# An antibody against the strands and loops of a WGR domain

Let us begin with the surface the antibody covered. The target was a bacterial WGR domain-containing protein, and the site combined strands bearing charged and hydrophobic side chains, a short loop carrying an aspartate, and an acidic stretch near the end of the sequence.

Target sequence: MLKRRFEFVSGKSYKFWEIAVSGCQVTVTFGRIGTDGQSQAKTFHNDDEAARHAAKQVAAKTKKGYAEVDCSEVATA

Starting antibody Fv: VH: QVQLVQSGAEVKKPGASVKVSCKAFGFIFINHFVHWVRQAPGQGLEWVGWIYQRYGITRYAQKFQGRVTMTRDTSISTAYMELSRLRSDDTAVYYCARLGPSPSIGLNSWGQGTMVTVSS VL: DIQMTQSPSSVSASVGDRVTIACQASQYISNYLNWYQQRPGKAPQLLIYKASTLQSGVPSRFSGSGSGTDFTLTINSLQPEDFATYYCQQSYNYVVTFGGGTKLEIK

In silico complex, binder last:
Amino acid sequence: MLKRRFEFVSGKSYKFWEIAVSGCQVTVTFGRIGTDGQSQAKTFHNDDEAARHAAKQVAAKTKKGYAEVDCSEVATA
Amino acid sequence: QVQLVQSGAEVKKPGASVKVSCKAFGFIFINHFVHWVRQAPGQGLEWVGWIYQRYGITRYAQKFQGRVTMTRDTSISTAYMELSRLRSDDTAVYYCARLGPSPSIGLNSWGQGTMVTVSS
Amino acid sequence: DIQMTQSPSSVSASVGDRVTIACQASQYISNYLNWYQQRPGKAPQLLIYKASTLQSGVPSRFSGSGSGTDFTLTINSLQPEDFATYYCQQSYNYVVTFGGGTKLEIK
Repeated sequence: MLKRRFEFVSGKSYKFWEIAVSGCQVTVTFGRIGTDGQSQAKTFHNDDEAARHAAKQVAAKTKKGYAEVDCSEVATA
Repeated sequence: QVQLVQSGAEVKKPGASVKVSCKAFGFIFINHFVHWVRQAPGQGLEWVGWIYQRYGITRYAQKFQGRVTMTRDTSISTAYMELSRLRSDDTAVYYCARLGPSPSIGLNSWGQGTMVTVSS
Repeated sequence: DIQMTQSPSSVSASVGDRVTIACQASQYISNYLNWYQQRPGKAPQLLIYKASTLQSGVPSRFSGSGSGTDFTLTINSLQPEDFATYYCQQSYNYVVTFGGGTKLEIK
């Protein structure tokens, strides 16, 4: 399952939005940066519909000023 | 493995400034908030502020507005807190602490503390 | 700012006792309440986050409960190493506040 994280920082607004696609299911998690946020999941008829929906949501968030960030926690020595 | 290492104790006169450093190990620095919390001798914990490393954005407790500046150097994974116009009641141990990643959203790693003594 | 009121300010108890510490927020904070333990001369350590979830490595004799404005920390079967000061802390918004602390002394 590939999880992608996007962040929006403007003035006093500090938000994150994450999206994960697993087969025909798309899960979105969102909220204030530094919190667990809320999750919503939607199931599609097939994997292609899920992937297209996810791509559309990413494009919409990017257009609104969200920027993708690296959310890996691999420590560098 | 996660560790925060702070700079050494400081003795200052009233009116001076102090800059405390907090070097991070074992986690991806830019992904985290670092908070600064102080404790006067025999007293409780007092929040000073935070800095979110990716953007360098800050929030300070109202009491410290205009006297505190929090910065960071992402190339060496180090956060800084500078407090100016020191007075005797700024005498305290100053801690840096990392805000944990989701789902652990507390201050889950603390530096060892830096004693700052302000005396005439 | 959201004010956090802890009670009692100090408590004396014996090894094996059950101790309960209260924390009250001045306004609704959902479950965004953390507990810290501070042993003498040491930095604070996260004990419980989100009101009731134990941080990794924390003994099961510690538990937290509550939501909204009223929260409790309970220590079942008090041990000598639990002699410390305990702080609650809210993180409901971007302005953090701590309770005044509860000093737990062993009789």

Structures and outcomes alike were computed rather than measured, so every verdict on binding was a prediction drawn from a modeled interface. Numbering runs sequentially along each chain. Antibody residues are marked heavy or light, and unmarked ones belong to the target. Each trial was built on and compared with the incumbent, the best design up to that point.

## Trial 1

We start with heavy Y52F and heavy Y55Q in CDR-H2. Both tyrosines had hydrogen-bonded to target E7, while resting against I33 and V9 respectively. The variant ranked worse than the starting design. It could not be placed reliably on the target, but losing the hydroxyls that engaged E7 was a plausible cause.

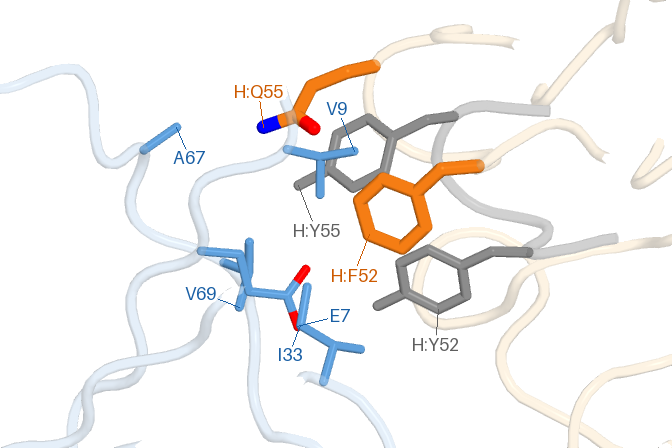
Heavy Y52F and heavy Y55Q near E7, V9 and I33, with old side chains gray, new ones orange and target residues blue. Each close-up shows one of several predicted models, with close polar atoms joined by dashes; the description keeps to bonds found in a majority of the models.

## Trial 2

Next came heavy I57N, heavy I105N and light Y92Q. The isoleucines had lain against Y14 and D36 respectively, while the tyrosine had no consistent partner. Together the substitutions were predicted to be harmful. No dependable pose emerged, though the polar asparagines may have packed less well than the isoleucines.

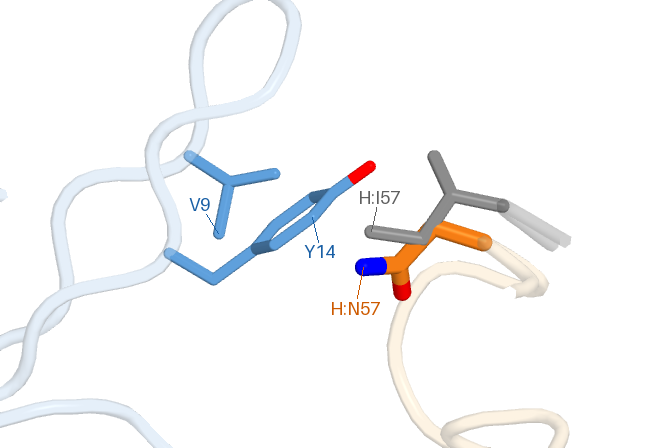
Heavy I57N beside target V9 and Y14.

## Trial 3

Heavy S102P replaced a serine hydrogen-bonded to D36, and light Y94E replaced a tyrosine that touched Y14 and R32 and bonded to the I33 backbone. This design was expected to be a weaker binder. Its pose was uncertain, so we can only suspect that the missing hydroxyls or ring mattered.

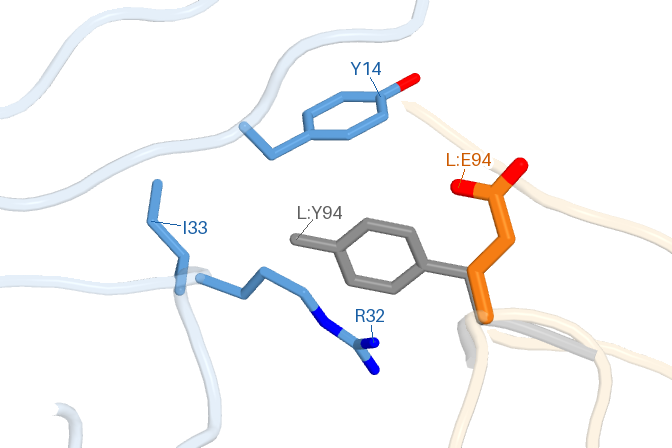
Light Y94E near target Y14, R32 and I33, with the variant laid onto the earlier pose.

## Trial 4

Here heavy Y55K accompanied heavy S102Y and light N93D. The original tyrosine had engaged E7 and V9, the serine D36, and the asparagine nothing steadily. The combination was predicted to bind worse. Without a trustworthy pose, contacts could not explain why.

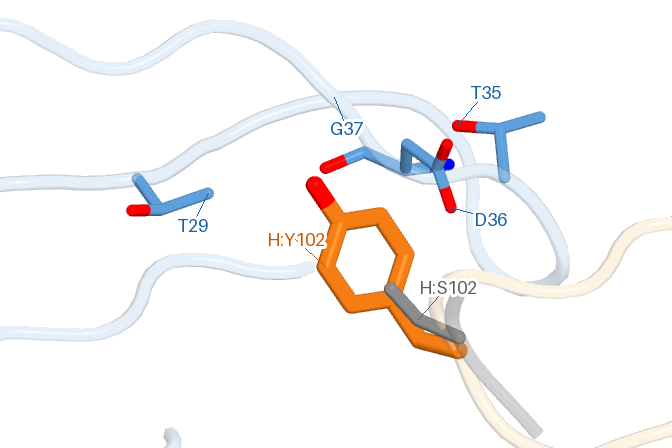
Heavy S102Y near target T35 and D36, with the variant laid onto the earlier pose.

## Trial 5

Now consider heavy I28R in CDR-H1 with heavy P103L in CDR-H3. The isoleucine had rested on E73 and V74, and the proline had grazed D36. The pair ranked better and became the incumbent.

In a shifted pose, the arginine formed a salt bridge with D70 and hydrogen-bonded to S72, while its backbone bonded to E73. The leucine met G34 backbone to backbone, and heavy S104 gained a hydrogen bond to D36. A positive charge probably suited the acidic stretch, although either substitution could have contributed.

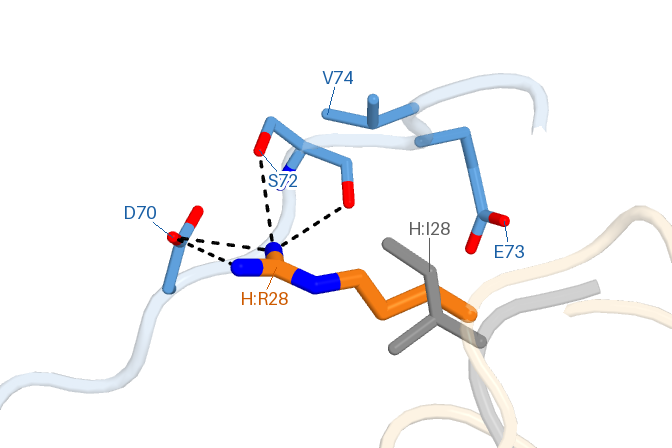
Heavy I28R among target D70, S72, E73 and V74.

## Trial 6

Heavy Y55K, heavy S102R and heavy L103F changed residues that had hydrogen-bonded to E7, D36 and the G34 backbone, respectively. The set was predicted to be deleterious. Arginine made a salt bridge with D36 and phenylalanine kept the backbone bond, but lysine touched only V9. Losing tyrosine's hold on E7 may have outweighed the new charge pair.

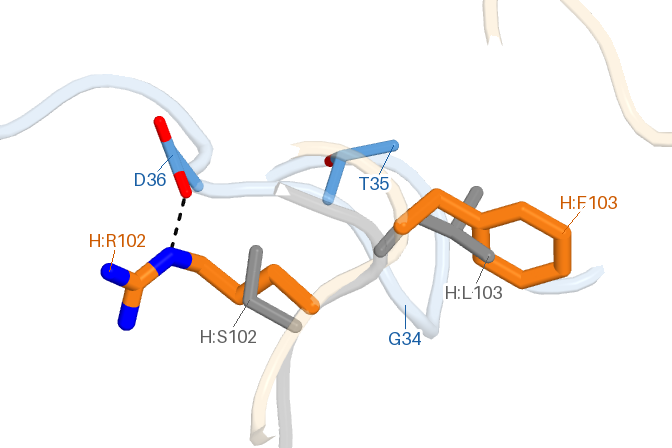
Heavy S102R and heavy L103F beside target G34, T35 and D36.

## Trial 7

Three aromatics changed together through heavy F33T, light Y32S and light Y94D. Heavy F33 had covered I33 and G34, light Y32 had no regular partner, and light Y94 had leaned on R32 while bonding to the I33 backbone. The result was expected to be a stronger binder, and all three were carried forward.

The pose moved again. Light D94 formed a salt bridge with R32, light S32 hydrogen-bonded to D36, and heavy W50 settled against G34, while heavy T33 made no lasting contact. CDR-H3 gave up hydrogen bonds to G34 and D36, so the new polar pairings may have more than compensated.

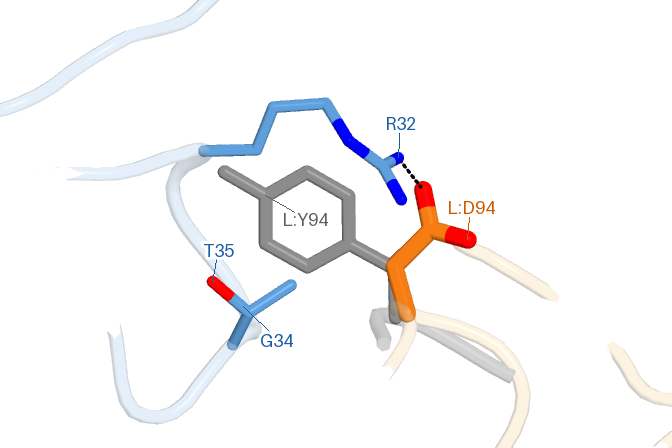
Light Y94D near target R32, G34 and T35, with the old binder laid onto the new pose.

## Trial 8

Heavy N31M came with light S32F. The asparagine had bonded to the backbone of D70 and S72 and touched C71; the serine had bonded to D36. This variant ranked far worse. Methionine retained only the C71 contact, and phenylalanine lay against G37 and Q38. Neither side chain could donate a hydrogen bond, which likely explained the drop.

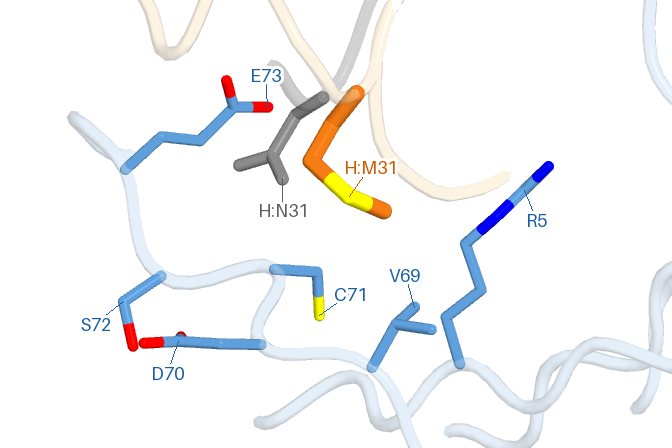
Heavy N31M beside target D70, C71 and S72.

## Trial 9

This trial combined light S32D, light S91F and light D94N. Both serines had hydrogen-bonded to D36, and the aspartate had paired with R32. Binding was predicted to be much worse. Light D32 found no steady partner, while phenylalanine rested on T35 and D36, and asparagine on T35. The lost polar bonds probably hurt, perhaps along with repulsion between light D32 and target D36.

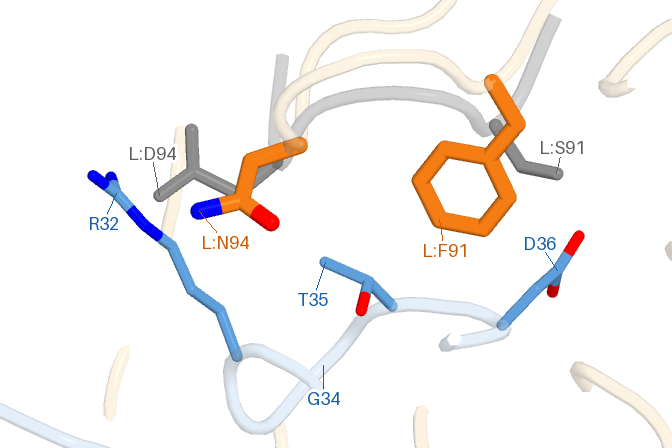
Light D94N and light S91F near target R32, T35 and D36.

## Trial 10

Heavy R28L removed one arginine as heavy Y55R added another. The old arginine had engaged D70, E73 and V74, and the tyrosine E7, V9 and Y14. The exchange was predicted to be strongly deleterious. Leucine kept E73 but lost the D70 salt bridge, and light S32 lost its bond to D36. A new salt bridge from heavy R55 to E7 apparently could not make up the difference.

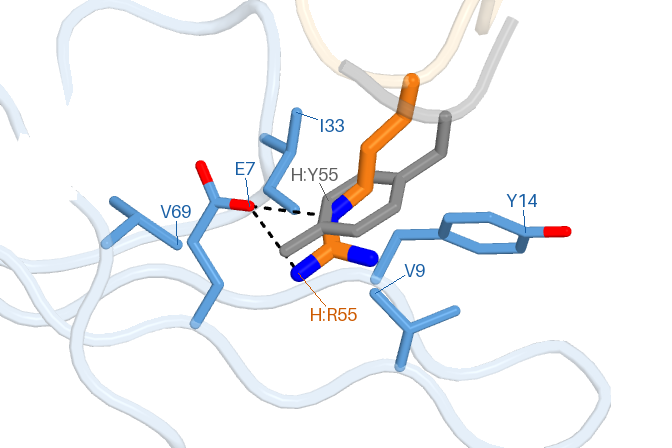
Heavy Y55R among target E7, V9 and Y14.

## Trial 11

Take heavy Y52N with heavy L103W. The tyrosine had bonded to E7 and pressed against E7 and I33, whereas the leucine only brushed M1 and K3. The design ranked worse. Tryptophan lay against K3, but asparagine scarcely reached I33 and was probably too short to engage E7.

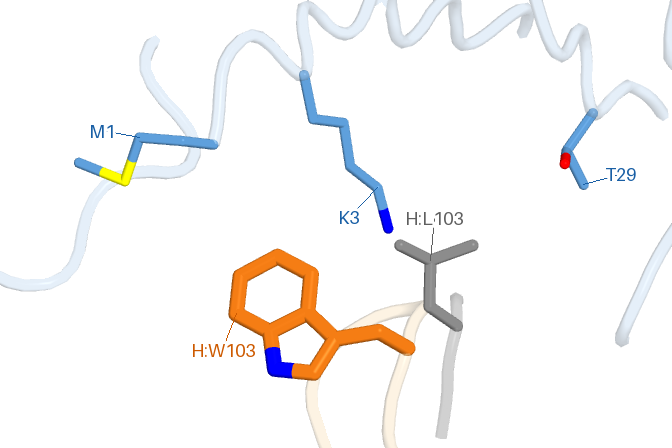
Heavy L103W near target M1, K3 and T29.

## Trial 12

Heavy Y52R replaced the same tyrosine, alongside heavy I57V and light Y92A. The isoleucine had contacted Y14 and I33, and light Y92 had skimmed T35. A much weaker binder was expected. No reliable pose was available, but losing the tyrosine and trimming the isoleucine could have loosened CDR-H2's fit around I33.

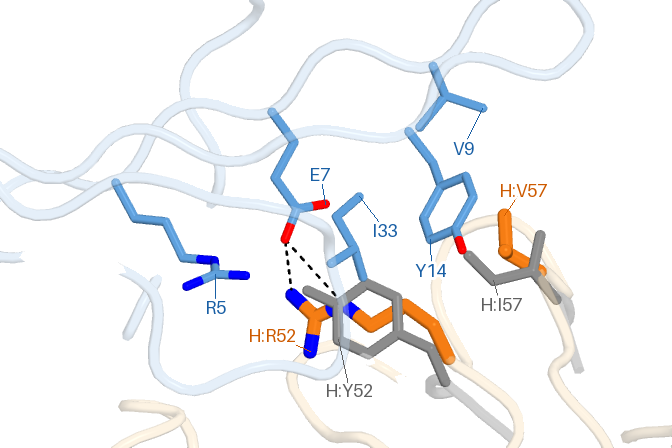
Heavy Y52R and heavy I57V near target E7, Y14 and I33.

## Trial 13

Heavy Y55N was paired with light S91Q. The tyrosine had spanned E7, V9 and Y14, and the serine had held D36 through both backbone and side chain. These substitutions were predicted to be harmful. Asparagine hardly reached E7 and V9, while glutamine still bonded to D36 but without the backbone pairing. Either loss could have mattered.

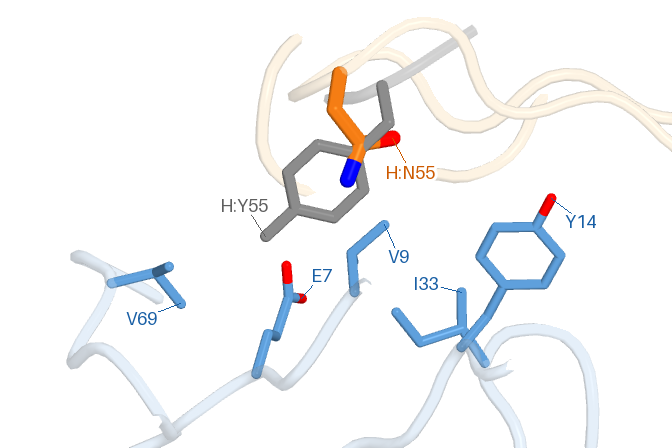
Heavy Y55N beside target E7, V9 and Y14.

## Trial 14

Light S91Q again replaced that partner of D36, now with heavy P101I and light Y92T, whose original residues had grazed K3 and T35 respectively. The variant was predicted to bind worse. Isoleucine and threonine made only marginal contacts, and glutamine bonded to the G34 backbone while merely resting on D36. Disturbed bonding to D36 seemed the likeliest cause.

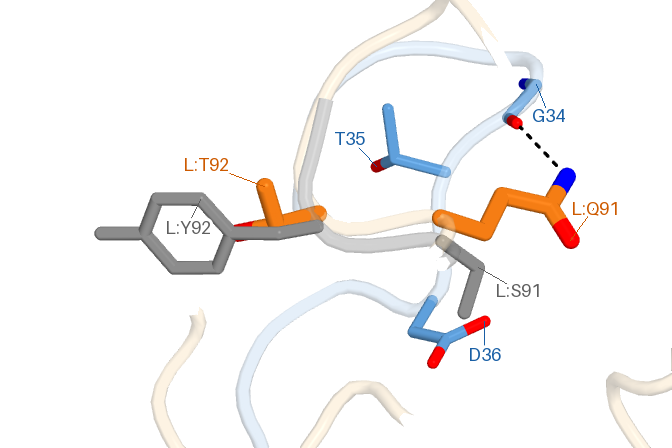
Light S91Q and light Y92T along target G34, T35 and D36.

## Trial 15

Heavy L103Q and light Y92S altered a leucine that had brushed M1 and K3 and a tyrosine that had brushed T35. The pair was predicted to be neutral, and the incumbent stayed. Glutamine reached F16, T29 and D36, the new serine had no consistent contact, and light S32 lost its bond to D36. Gains and losses may have cancelled.

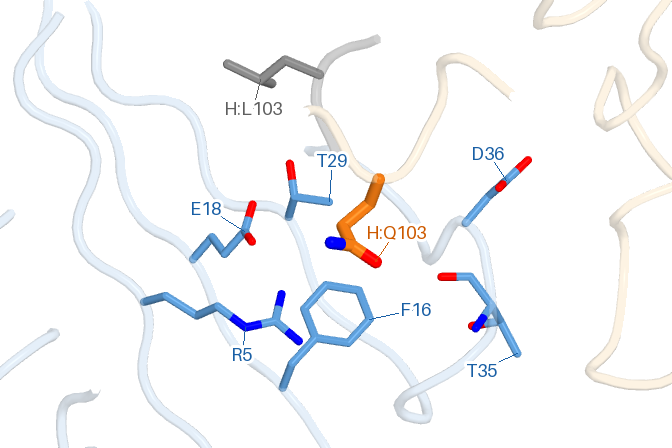
Heavy L103Q near target F16, T29 and D36, with the old binder laid onto the new pose.

## Trial 16

Within CDR-H3 came heavy S102W and heavy I105Q. The serine by now only skimmed K3 and E18, while the isoleucine lay against D36. Predicted to be harmless but no better, the pair was not retained. Tryptophan settled against K3 and glutamine had no steady partner, plausibly an even trade.

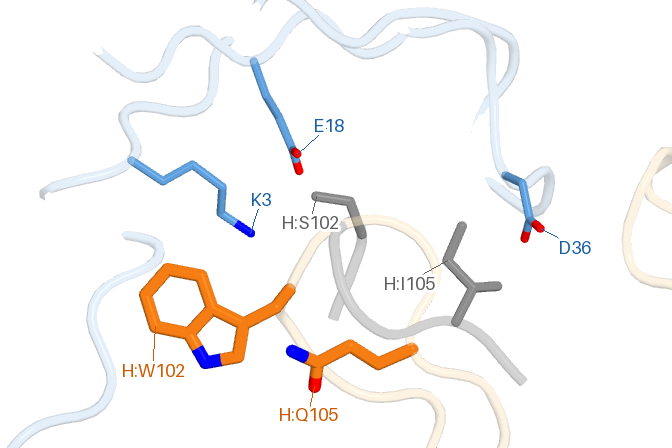
Heavy S102W and heavy I105Q near target K3, E18 and D36.

## Trial 17

Heavy L99P in CDR-H3 was joined by light N93S in CDR-L3. The leucine had no stable target contact, and the asparagine only grazed G34 and T35. The substitutions were predicted to be beneficial, giving a new incumbent.

Their own contacts were unchanged and did not explain the result. Elsewhere, the backbone of heavy I105 gained a hydrogen bond to D36, so proline may have helped shape the loop, although its effect was not isolated.

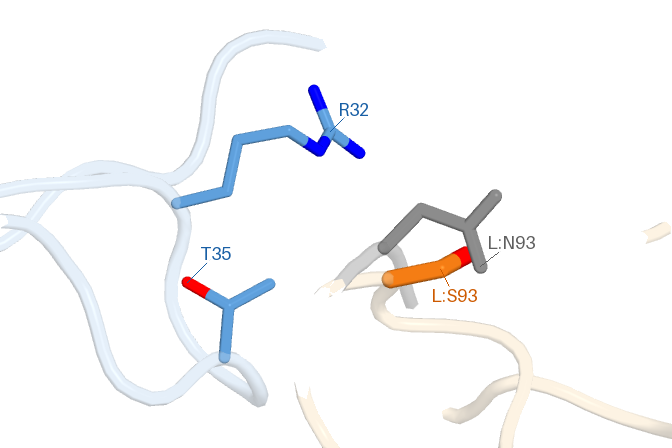
Light N93S near target R32 and T35.

## Trial 18

Heavy Y55K, light S91W and light D94N replaced a tyrosine contacting E7 and V9, a serine bonded to D36, and an aspartate paired with R32. The design ranked far worse. In a different pose, lysine scarcely met E7 and V9, tryptophan had no lasting contact, and asparagine hydrogen-bonded to R32 and the K12 backbone. Weakening several anchors at once probably displaced the antibody.

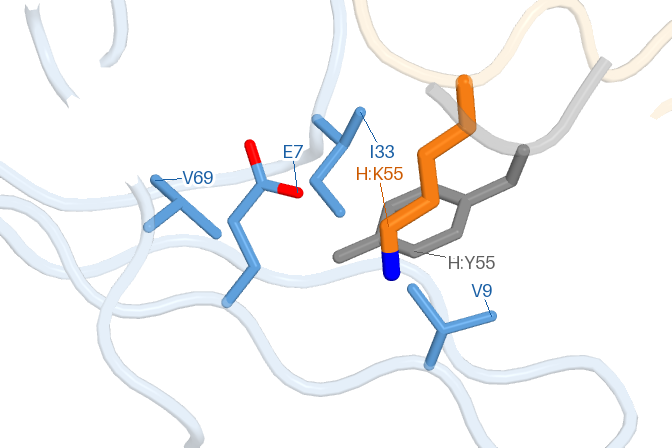
Heavy Y55K beside target E7 and V9.

## What the target wanted

The best design came from trial 17 and ranked far better than the start. It carried heavy I28R, heavy F33T, heavy L99P and heavy P103L, with light Y32S, light N93S and light Y94D.

Final sequence: VH: QVQLVQSGAEVKKPGASVKVSCKAFGFRFINHTVHWVRQAPGQGLEWVGWIYQRYGITRYAQKFQGRVTMTRDTSISTAYMELSRLRSDDTAVYYCARPGPSLSIGLNSWGQGTMVTVSS VL: DIQMTQSPSSVSASVGDRVTIACQASQYISNSLNWYQQRPGKAPQLLIYKASTLQSGVPSRFSGSGSGTDFTLTINSLQPEDFATYYCQQSYSDVVTFGGGTKLEIK

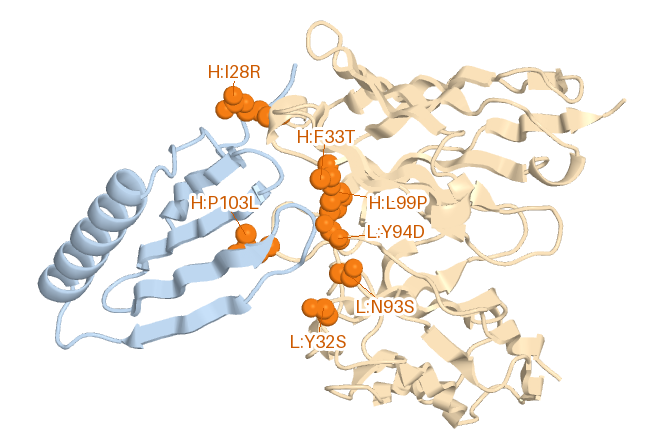
The whole final complex, with the target pale blue, the binder pale orange and side chains that differ from the start as orange spheres.

What should we take away? No substitution was tested alone, so the lessons rest on patterns across combinations. On the strands, the predictions favored tyrosines at heavy 52 and 55, offering hydroxyls to E7 and rings to I33 and V9. Heavy R54 added a salt bridge to E7, and heavy I57 covered Y14. Every variant replacing either tyrosine ranked worse, even when it offered E7 a positive charge.

Along the acidic stretch, they favored arginine at heavy 28 opposite D70 and a hydrogen-bonding asparagine at heavy 31, with heavy H32 engaging E73. Around the short loop, they favored small serines at light 32 and 91 for D36, and aspartate at light 94 for R32. An acid there was no guarantee, since glutamate appeared in a variant that ranked worse.

Heavy 102, 103 and 105 tolerated some variation in the later pose. Elsewhere, the predictions argued against hydrophobic replacements at heavy 28 and 31, neutralizing light 94, and putting larger side chains or a like charge where the light-chain serines met D36.